Client: The target is a putative auto-transporter adhesin head GIN domain-containing protein from Flavobacteriaceae: MIKKLPLLLLIIFFSCKAQDKIKGSRNVKTEQYNLTTFHSIQIKGEFEVGILKGNRPMVEIEADDNLHDLIQTEVIDGVLHIKPIKELSRAKKQELTITFSDTLKSIVIAGKVELESLQDLYFGDFQLETRKDAKAFITFTAKKFNLIQNDDAESKLNVTAGEVHYQLNQNSKVEALVNSPIFNVDIYEKASARIDGEIQDFTIRADQSSNFDGENLTSVKANILAQGNSEVKVNATDSIEVRANGKSEIEVFNNPSIKLIEFKDEAVIAKKEFSKGLFK

The starting minibinder is: MLRLILYYVDDENGRFKLARAKRADTGEELTAEEVLDLIDSVDDDDDEVEIEFRNEDDDDDDSASRLYFHGKESKETAKNLIRSLAGER

Folding the sequences together gives this model.
């Protein structure tokens, strides 16, 4: 009786434990898949991803051998979709190398996806969207670039473009070098950004508890809306136009003319000297 | 530190316009020209200007937005802001 009862309990226990996730074999194999042409990529799950441009569209998957059949890879209406069929755990490797042949218009990454460029990339109109715990490390030139960053996503970008827009939400974080005539930022909630580079026309809307550090982002002209408890560091050579309310704080670097369009509640503006200028 | 209080009004176009100014520590009413002279007179060793903004037309407005200029290189920027608010260029 006692030996049969412990055996029955162990069987039940093991059955319940095996139900939700597939464990990696820890025997890594590499597989290559030729793809039809795509102009967009969507990746969900937990992957380390490298992208490059080449002559033939393909994906190389380096993963535990039992996981290859559980990683769905499909091109549907010009969109490359990559996701696990089931939840995967304890993989030794889940690495993707994606070669695209046509110019990409869009990349969406969600979950524990780390995306990196394996070369300097060139795009027309390009959008990057990051969600959940995704991370992106990309260097590229584009005609227009749009970043949408949500949840806890993080990025480190080197961008040269004709026009750039960042939409930063929730608890997301970006560090970037941006060189563009036109740069627009919408930053909300608890999102944070540290941006270096050179701009002509800079526009920012900041609200809630967001933090934008543009001390080393030199613009010719800046247009600032700061609300809530947001914090904005701006560097402009010619002029800034300011709308500020709530308990927002703006630090002004360089010596622009300052035009106050709205300046109310408990908002603060401080014109500061560069922290490094006196000793360099 | 020089502390100023600037009273503003909103014109028909929603523009910030200086109505009057005073020195915070003394309560002395100041012309725009006197404000400019005071900004010029700030000692190099104590080179901060604080400007508190208040709405002239709102008797119960307790808004206390504040503008700080630090360093002697900021004096001309501060004076240009005052000129712009007063309608001078």
């Amino acid at each position: 009786m006692i030996k049969k009862l412990p055996l029955l309990l162990l069987i039940i226990f093991f059955s319940c434990k095996a139900q939700d996730k597939i464990k990696g074999s820890r025997n890594v194999k590499t597989e290559q898949y030729n793809l039809t042409t795509f102009h967009s990529i969507q990746i969900k799950g937990e992957f380390e991803v490298g992208i490059l441009k080449g002559n033939r569209p393909m994906v190389e998957i380096e993963a535990d051998d039992n996981l290859h059949d559980l990683i769905q890879t499909e091109v549907i209406d010009g969109v490359l979709h990559i996701k696990p069929i089931k939840e995967l755990s304890r993989a030794k490797k889940q690495e993707l190398t994606i070669t695209f042949s046509d110019t990409l218009k869009s990349i969406v990454i969600a979950g524990k996806v780390e995306l990196e460029s394996l070369q300097d990339l060139y795009f027309g109109d390009f959008q990057l969207e990051t969600r959940k715990d995704a991370k992106a490390f990309i260097t590229f030139t584009a005609k227009k670039f749009n970043l949408i960053q949500n949840d806890d996503a993080e990025s480190k970008l080197n961008v040269t473009a004709g026009e750039v827009h960042y939409q930063l939400n929730q608890n997301s974080k970006v560090e970037a070098l941006v060189n563009s005539p036109i740069f627009n930022v919408d930053i909300y909630e608890k999102a944070s950004a540290r941006i270096d580079g050179e701009i002509q026309d800079f526009t920012i809307r900041a609200d809630q508890s967001s933090n934008f550090d543009g001390e080393n982002l030199t613009s010719v002209k800046a247009n600032i809306l700061a609300q809530g408890n947001s914090e904005v560091k701006v560097n402009a050579t010619d002029s800034i136009e300011v709308r500020a309310n709530g308990k927002s704080e703006i630090e002004v670097f360089n010596n622009p003319s300052i035009k106050l369009i709205e300046f109310k509640d408990e908002a603060v503006i401080a014109k500061k000297e560069f922290s490094k200028g006196l000793f360099k | 530190m020089l502390r100023l209080i600037l009273y503003y009004v909103d014109d028909e176009n929603g523009r910030f316009k200086l109505a009057r100014a005073k020195r915070a520590d003394t309560g002395e009413e100041l012309t725009a020209e006197e404000v400019l002279d005071l900004i010029d007179s700030v000692d190099d060793d104590d080179d901060e200007v604080e400007i508190e903004f208040r709405n002239e037309d709102d008797d119960d407005d307790d808004s206390a937005s504040r503008l700080y200029f630090h360093g002697k290189e900021s004096k001309e920027t501060a004076k240009n802001l005052i000129r712009s608010l007063a309608g001078e260029r």

Consultant: Every structure and binding outcome here is computed rather than measured.

Client: The first mutant changes binder Leu67 to Trp and Phe69 to Met. Leu67 rests on target Phe263 and Ile269, and Phe69 on target Ile258 and Lys271. How does recognition fare?

Consultant: Predicted recognition suffers badly, and no reliable pose emerges. The larger indole or the flexible methionine may spoil the hydrophobic fit, but their effects can't be separated.

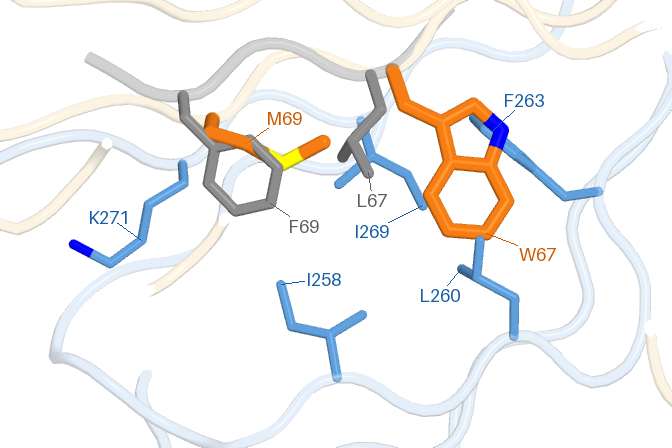
Leu67 to Trp and Phe69 to Met, overlaid on the earlier pose near target Ile258, Phe263 and Ile269, with old side chains gray, new ones orange and target residues blue. Here and below, any dashes link polar atoms that lie close in one sampled model; the text counts only contacts that most of the models share.

Client: Binder Ala64 and His70 make backbone hydrogen bonds to target Asp265 and Lys271, respectively. Tighter or looser after Ala64 to Val and His70 to Glu?

Consultant: Tighter, by prediction, making this the best design so far. Both bonds persist, and Glu70 adds contact with target Lys272. An acid may suit this lysine-rich stretch, though Val64 could also contribute.

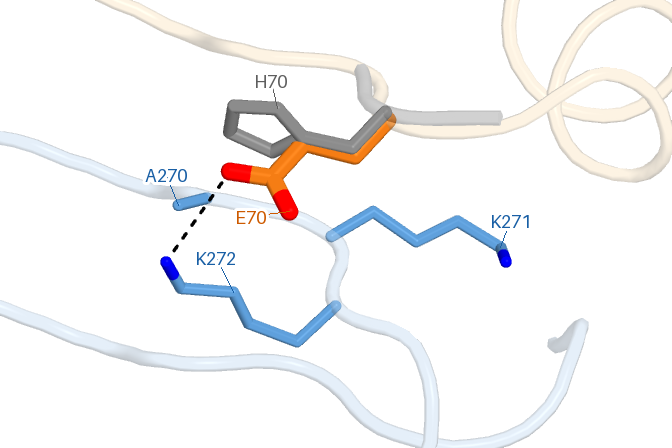
His70 to Glu beside target Ala270, Lys271 and Lys272.

Client: Binder Phe53 lies against target Leu260 and Phe263. Evaluate the effect of Phe53 to Trp on affinity.

Consultant: Predicted affinity decreases sharply. The binder sits differently, with Trp53 against target Ile258, Ile269, Ala270 and Lys271. The larger ring probably doesn't fit the original space.

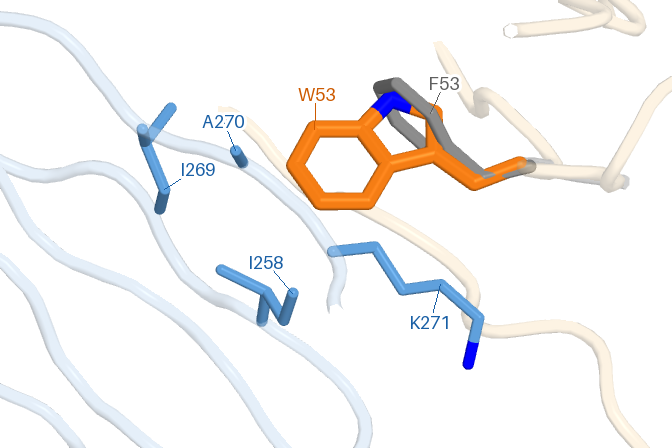
Phe53 to Trp near target Ile258, Ile269, Ala270 and Lys271, with the old binder overlaid on the new pose.

Client: Binder Ser63 touches target Asp265, and binder Glu73 sits against the like-charged target Glu273. What do Ser63 to Asp and Glu73 to Asp do for recognition?

Consultant: It suffers greatly in the model. The pose shifts: Asp63 forms a salt bridge with target Lys271, near Glu273, while Asp73 has no lasting contact. Repulsion from target Asp265 might displace Asp63, but either edit could be responsible.

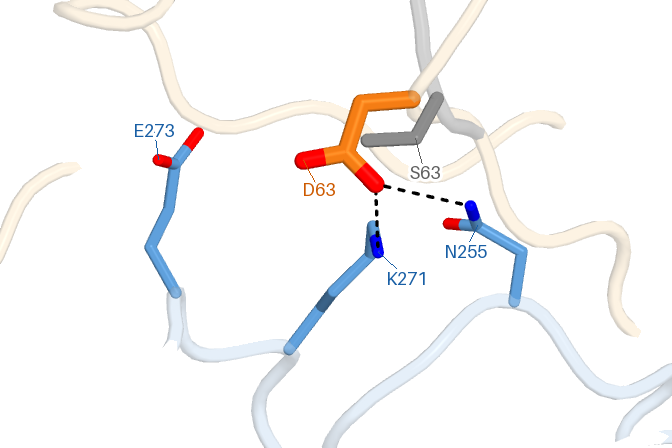
Ser63 to Asp near target Lys271 and Glu273, with the old binder overlaid on the new pose.

Client: Tighter or looser after Leu67 to Gln and Glu73 to Leu? The originals touch target Phe263 and Ile269, and target Glu273, respectively.

Consultant: Far looser, the prediction says, with no dependable pose. A polar amide on that hydrophobic patch could outweigh any relief of charge repulsion, although neither edit is tested alone.

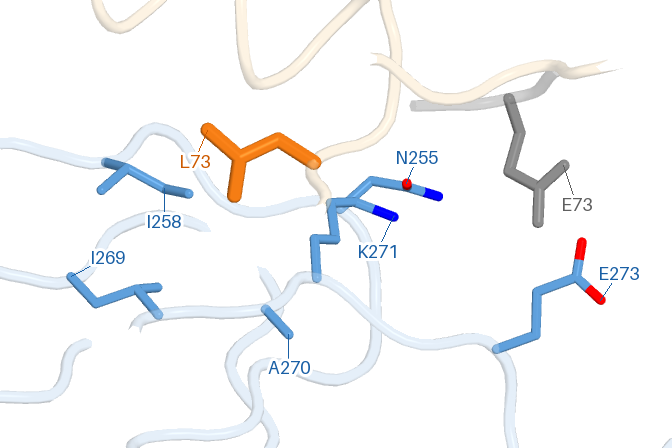
Glu73 to Leu, overlaid on the earlier pose near target Asn255, Lys271 and Glu273.

Client: Binder Ser74, on the second helix, hydrogen-bonds to target Lys271. How does Ser74 to Arg affect affinity?

Consultant: Expected affinity drops steeply, and the complex can't be placed with confidence. Arginine probably crowds this spot and brings a positive charge too near the lysine.

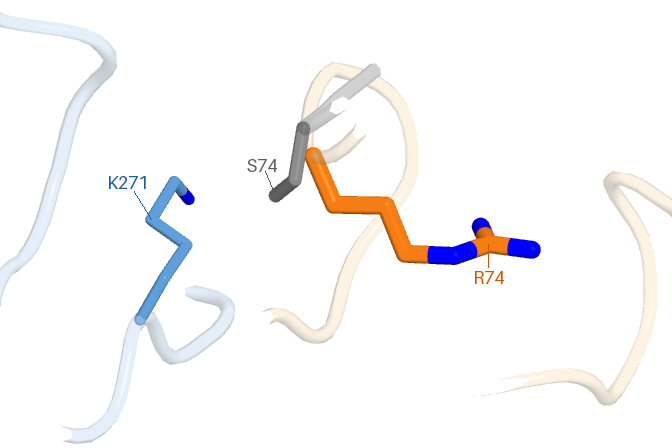
Ser74 to Arg with target Lys271.

Client: Binder Tyr68 covers target Val268 and Ala270, and its backbone pairs with target Ile269 and Lys271. Can you help me understand recognition after Tyr68 to Trp?

Consultant: Predicted recognition suffers. Trp68 keeps the backbone bonds and the Ala270 contact but loses Val268, suggesting that the indole fits this strand surface less well.

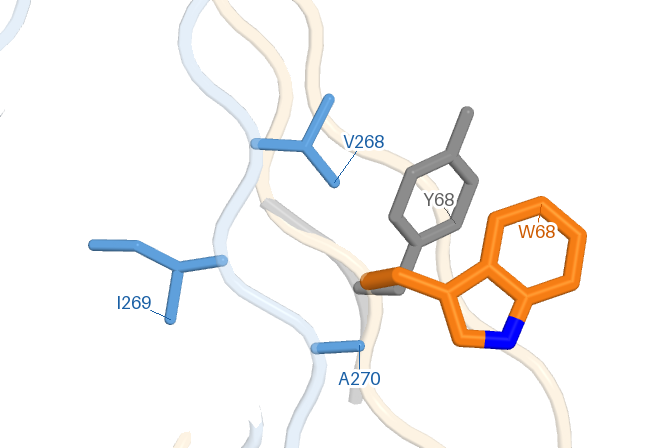
Tyr68 to Trp beside target Val268, Ile269 and Ala270.

Client: Binder Ser84, on the second helix, has no consistent target contact. Tighter or looser after Ser84 to Glu?

Consultant: Tighter in the model, so this becomes the best design so far. Glu84 only grazes target Lys259, while binder Phe16 gains contact with target Phe263 and binder Thr77 hydrogen-bonds to target Asn255. Charge attraction may help, but so faint a contact explains little.

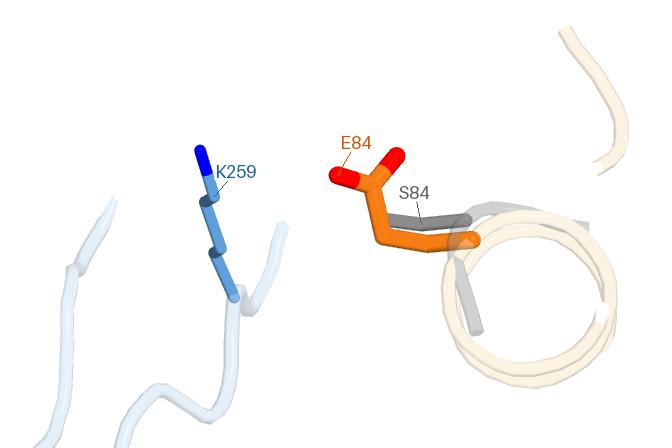
Ser84 to Glu near target Lys259.

Client: Evaluate Tyr68 to Phe, again at the ring covering target Val268 and Ala270.

Consultant: No discernible effect on predicted affinity, so Tyr68 stays. Phe68 keeps both contacts and the backbone bonds. The six-membered ring seems to matter more than the hydroxyl.

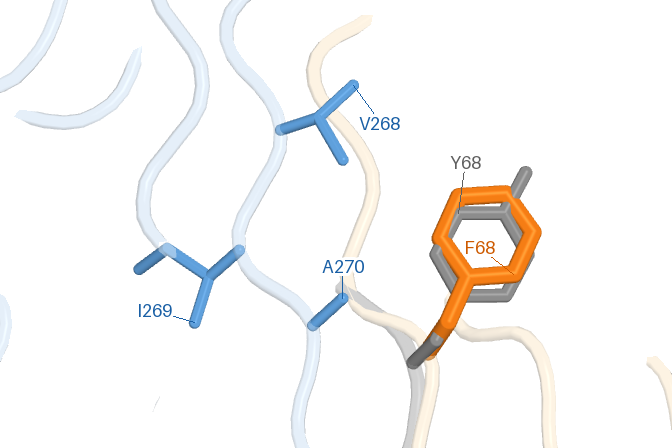
Tyr68 to Phe beside target Val268, Ile269 and Ala270.

Client: Binder Tyr8 brushes target Phe263 and Lys264. Binder Thr77 bonds to target Asn255 and nestles against Ile258 and Lys271. What happens to recognition with Tyr8 to Met and Thr77 to Asn?

Consultant: It is predicted to suffer. Met8 makes no stable contact, and Asn77 trades threonine's contacts for a hydrogen bond to the backbone of target Pro256. Losing threonine's methyl group may hurt, though Met8 could share the blame.

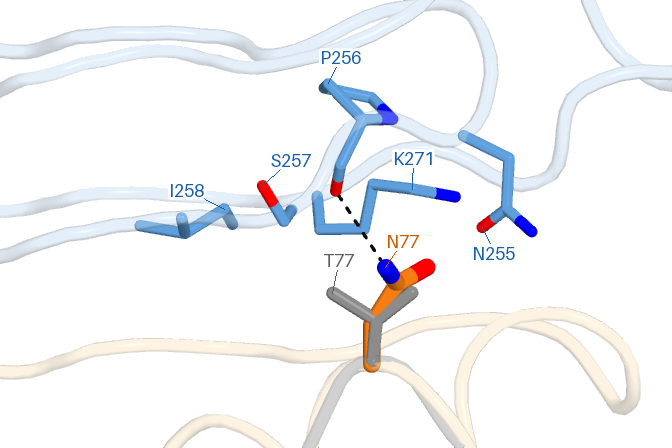
Thr77 to Asn near target Asn255, Pro256, Ile258 and Lys271.

Client: Binder Ser65 hydrogen-bonds to the backbone of target Phe263, touches Phe263, Lys264 and Ala267, and pairs backbones with Asp265. Tighter or looser after Ser65 to Ala?

Consultant: Modelled binding is tighter, and this is now the best design so far. Ala65 gives up the bond to Phe263 but keeps the rest. Perhaps that bond doesn't repay the cost of taking a hydroxyl out of water.

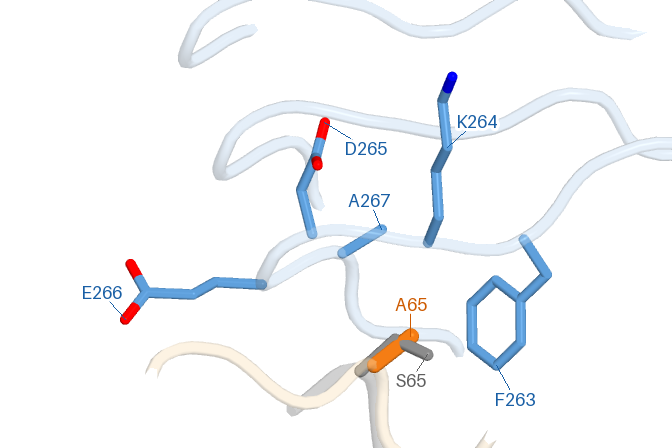
Ser65 to Ala beside target Phe263, Lys264, Asp265 and Ala267.

Client: Binder Arg15, on the second strand, makes no sustained target contact. What does Arg15 to Tyr do to affinity?

Consultant: Predicted affinity hardly moves, and the edit isn't kept. Tyr15 reaches target Lys259 and Ile261, but these contacts may be too peripheral to matter.

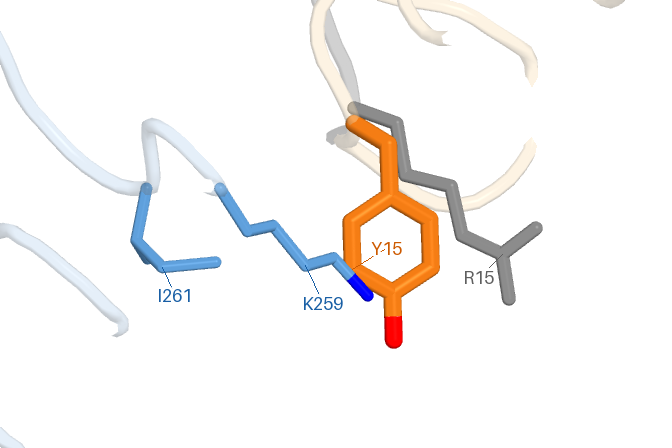
Arg15 to Tyr near target Lys259 and Ile261.

Client: And recognition when that Arg15 to Tyr edit accompanies Thr77 to Asp? Binder Thr77 currently leans on target Ile258 and Lys271.

Consultant: Computed recognition suffers severely, with no credible pose. Since Tyr15 alone is tolerated, Asp77 is the likely cause. Like asparagine, it lacks threonine's methyl group, and it also puts a charge beside hydrophobic Ile258.

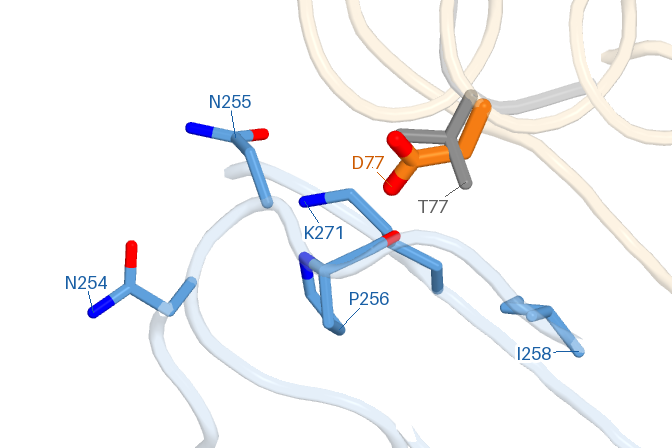
Thr77 to Asp, overlaid on the earlier pose near target Asn255, Ile258 and Lys271.

Client: Tighter or looser after Arg15 to Tyr with Ser63 to Lys? Binder Arg15 is free of contacts, and Ser63 touches target Asp265.

Consultant: Neither, really, by prediction, so neither edit is kept. Tyr15 meets target Lys259, and Lys63 touches target Asp265 and Glu266 without a salt bridge. Water may screen the attraction at this loop.

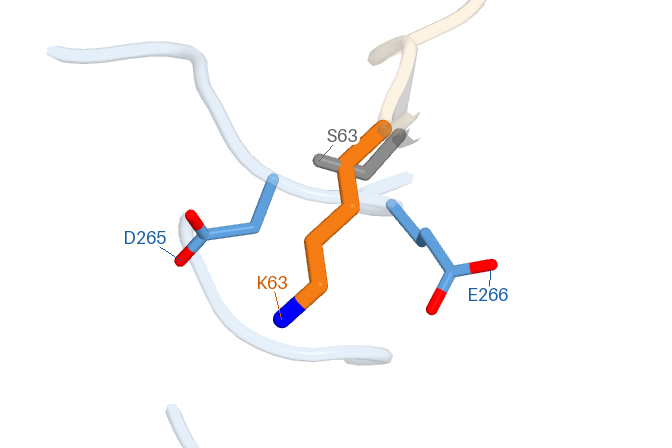
Ser63 to Lys beside target Asp265 and Glu266.

Client: Which design is best overall?

Consultant: The one combining Ala64 to Val, Ser65 to Ala, His70 to Glu and Ser84 to Glu. Its modelled interface is confident, and its predicted binding far better than at the start: MLRLILYYVDDENGRFKLARAKRADTGEELTAEEVLDLIDSVDDDDDEVEIEFRNEDDDDDDSVARLYFEGKESKETAKNLIRELAGER

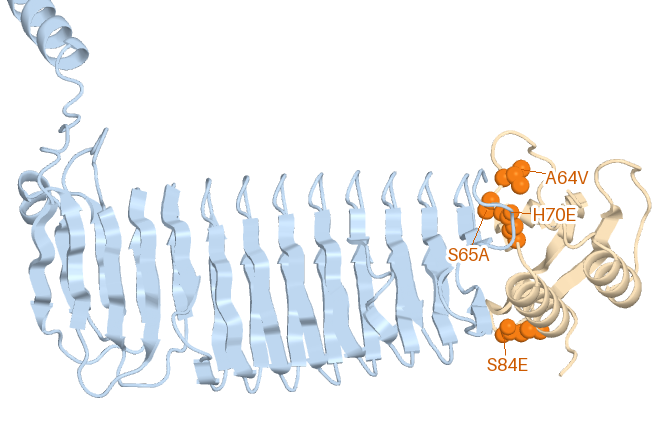
The final complex, with the target pale blue, the binder pale orange and side chains that differ from the start as orange spheres.

Client: What does this target want from a binder?

Consultant: The predictions favor a binder strand, residues 66 to 70, pairing backbones with the target from Ala267 to Glu273. Hydrophobic binder residues Phe16, Phe53, Leu67, Phe69 and Leu81 cover target Ile258, Leu260, Phe263 and Ile269.

On the binder, they favor Tyr or Phe at 68, alanine at 65, a small serine at 74 and threonine at 77. Glutamate appears to suit 84 and also 70, which in the final model forms a salt bridge with target Lys280.

They disfavor tryptophan at 53 or 68, arginine at 74 and aspartate at 77. Replacing Leu67 or Glu73, or introducing Asp63, Met69 or Asn77, also looks risky, though that evidence comes only from paired edits.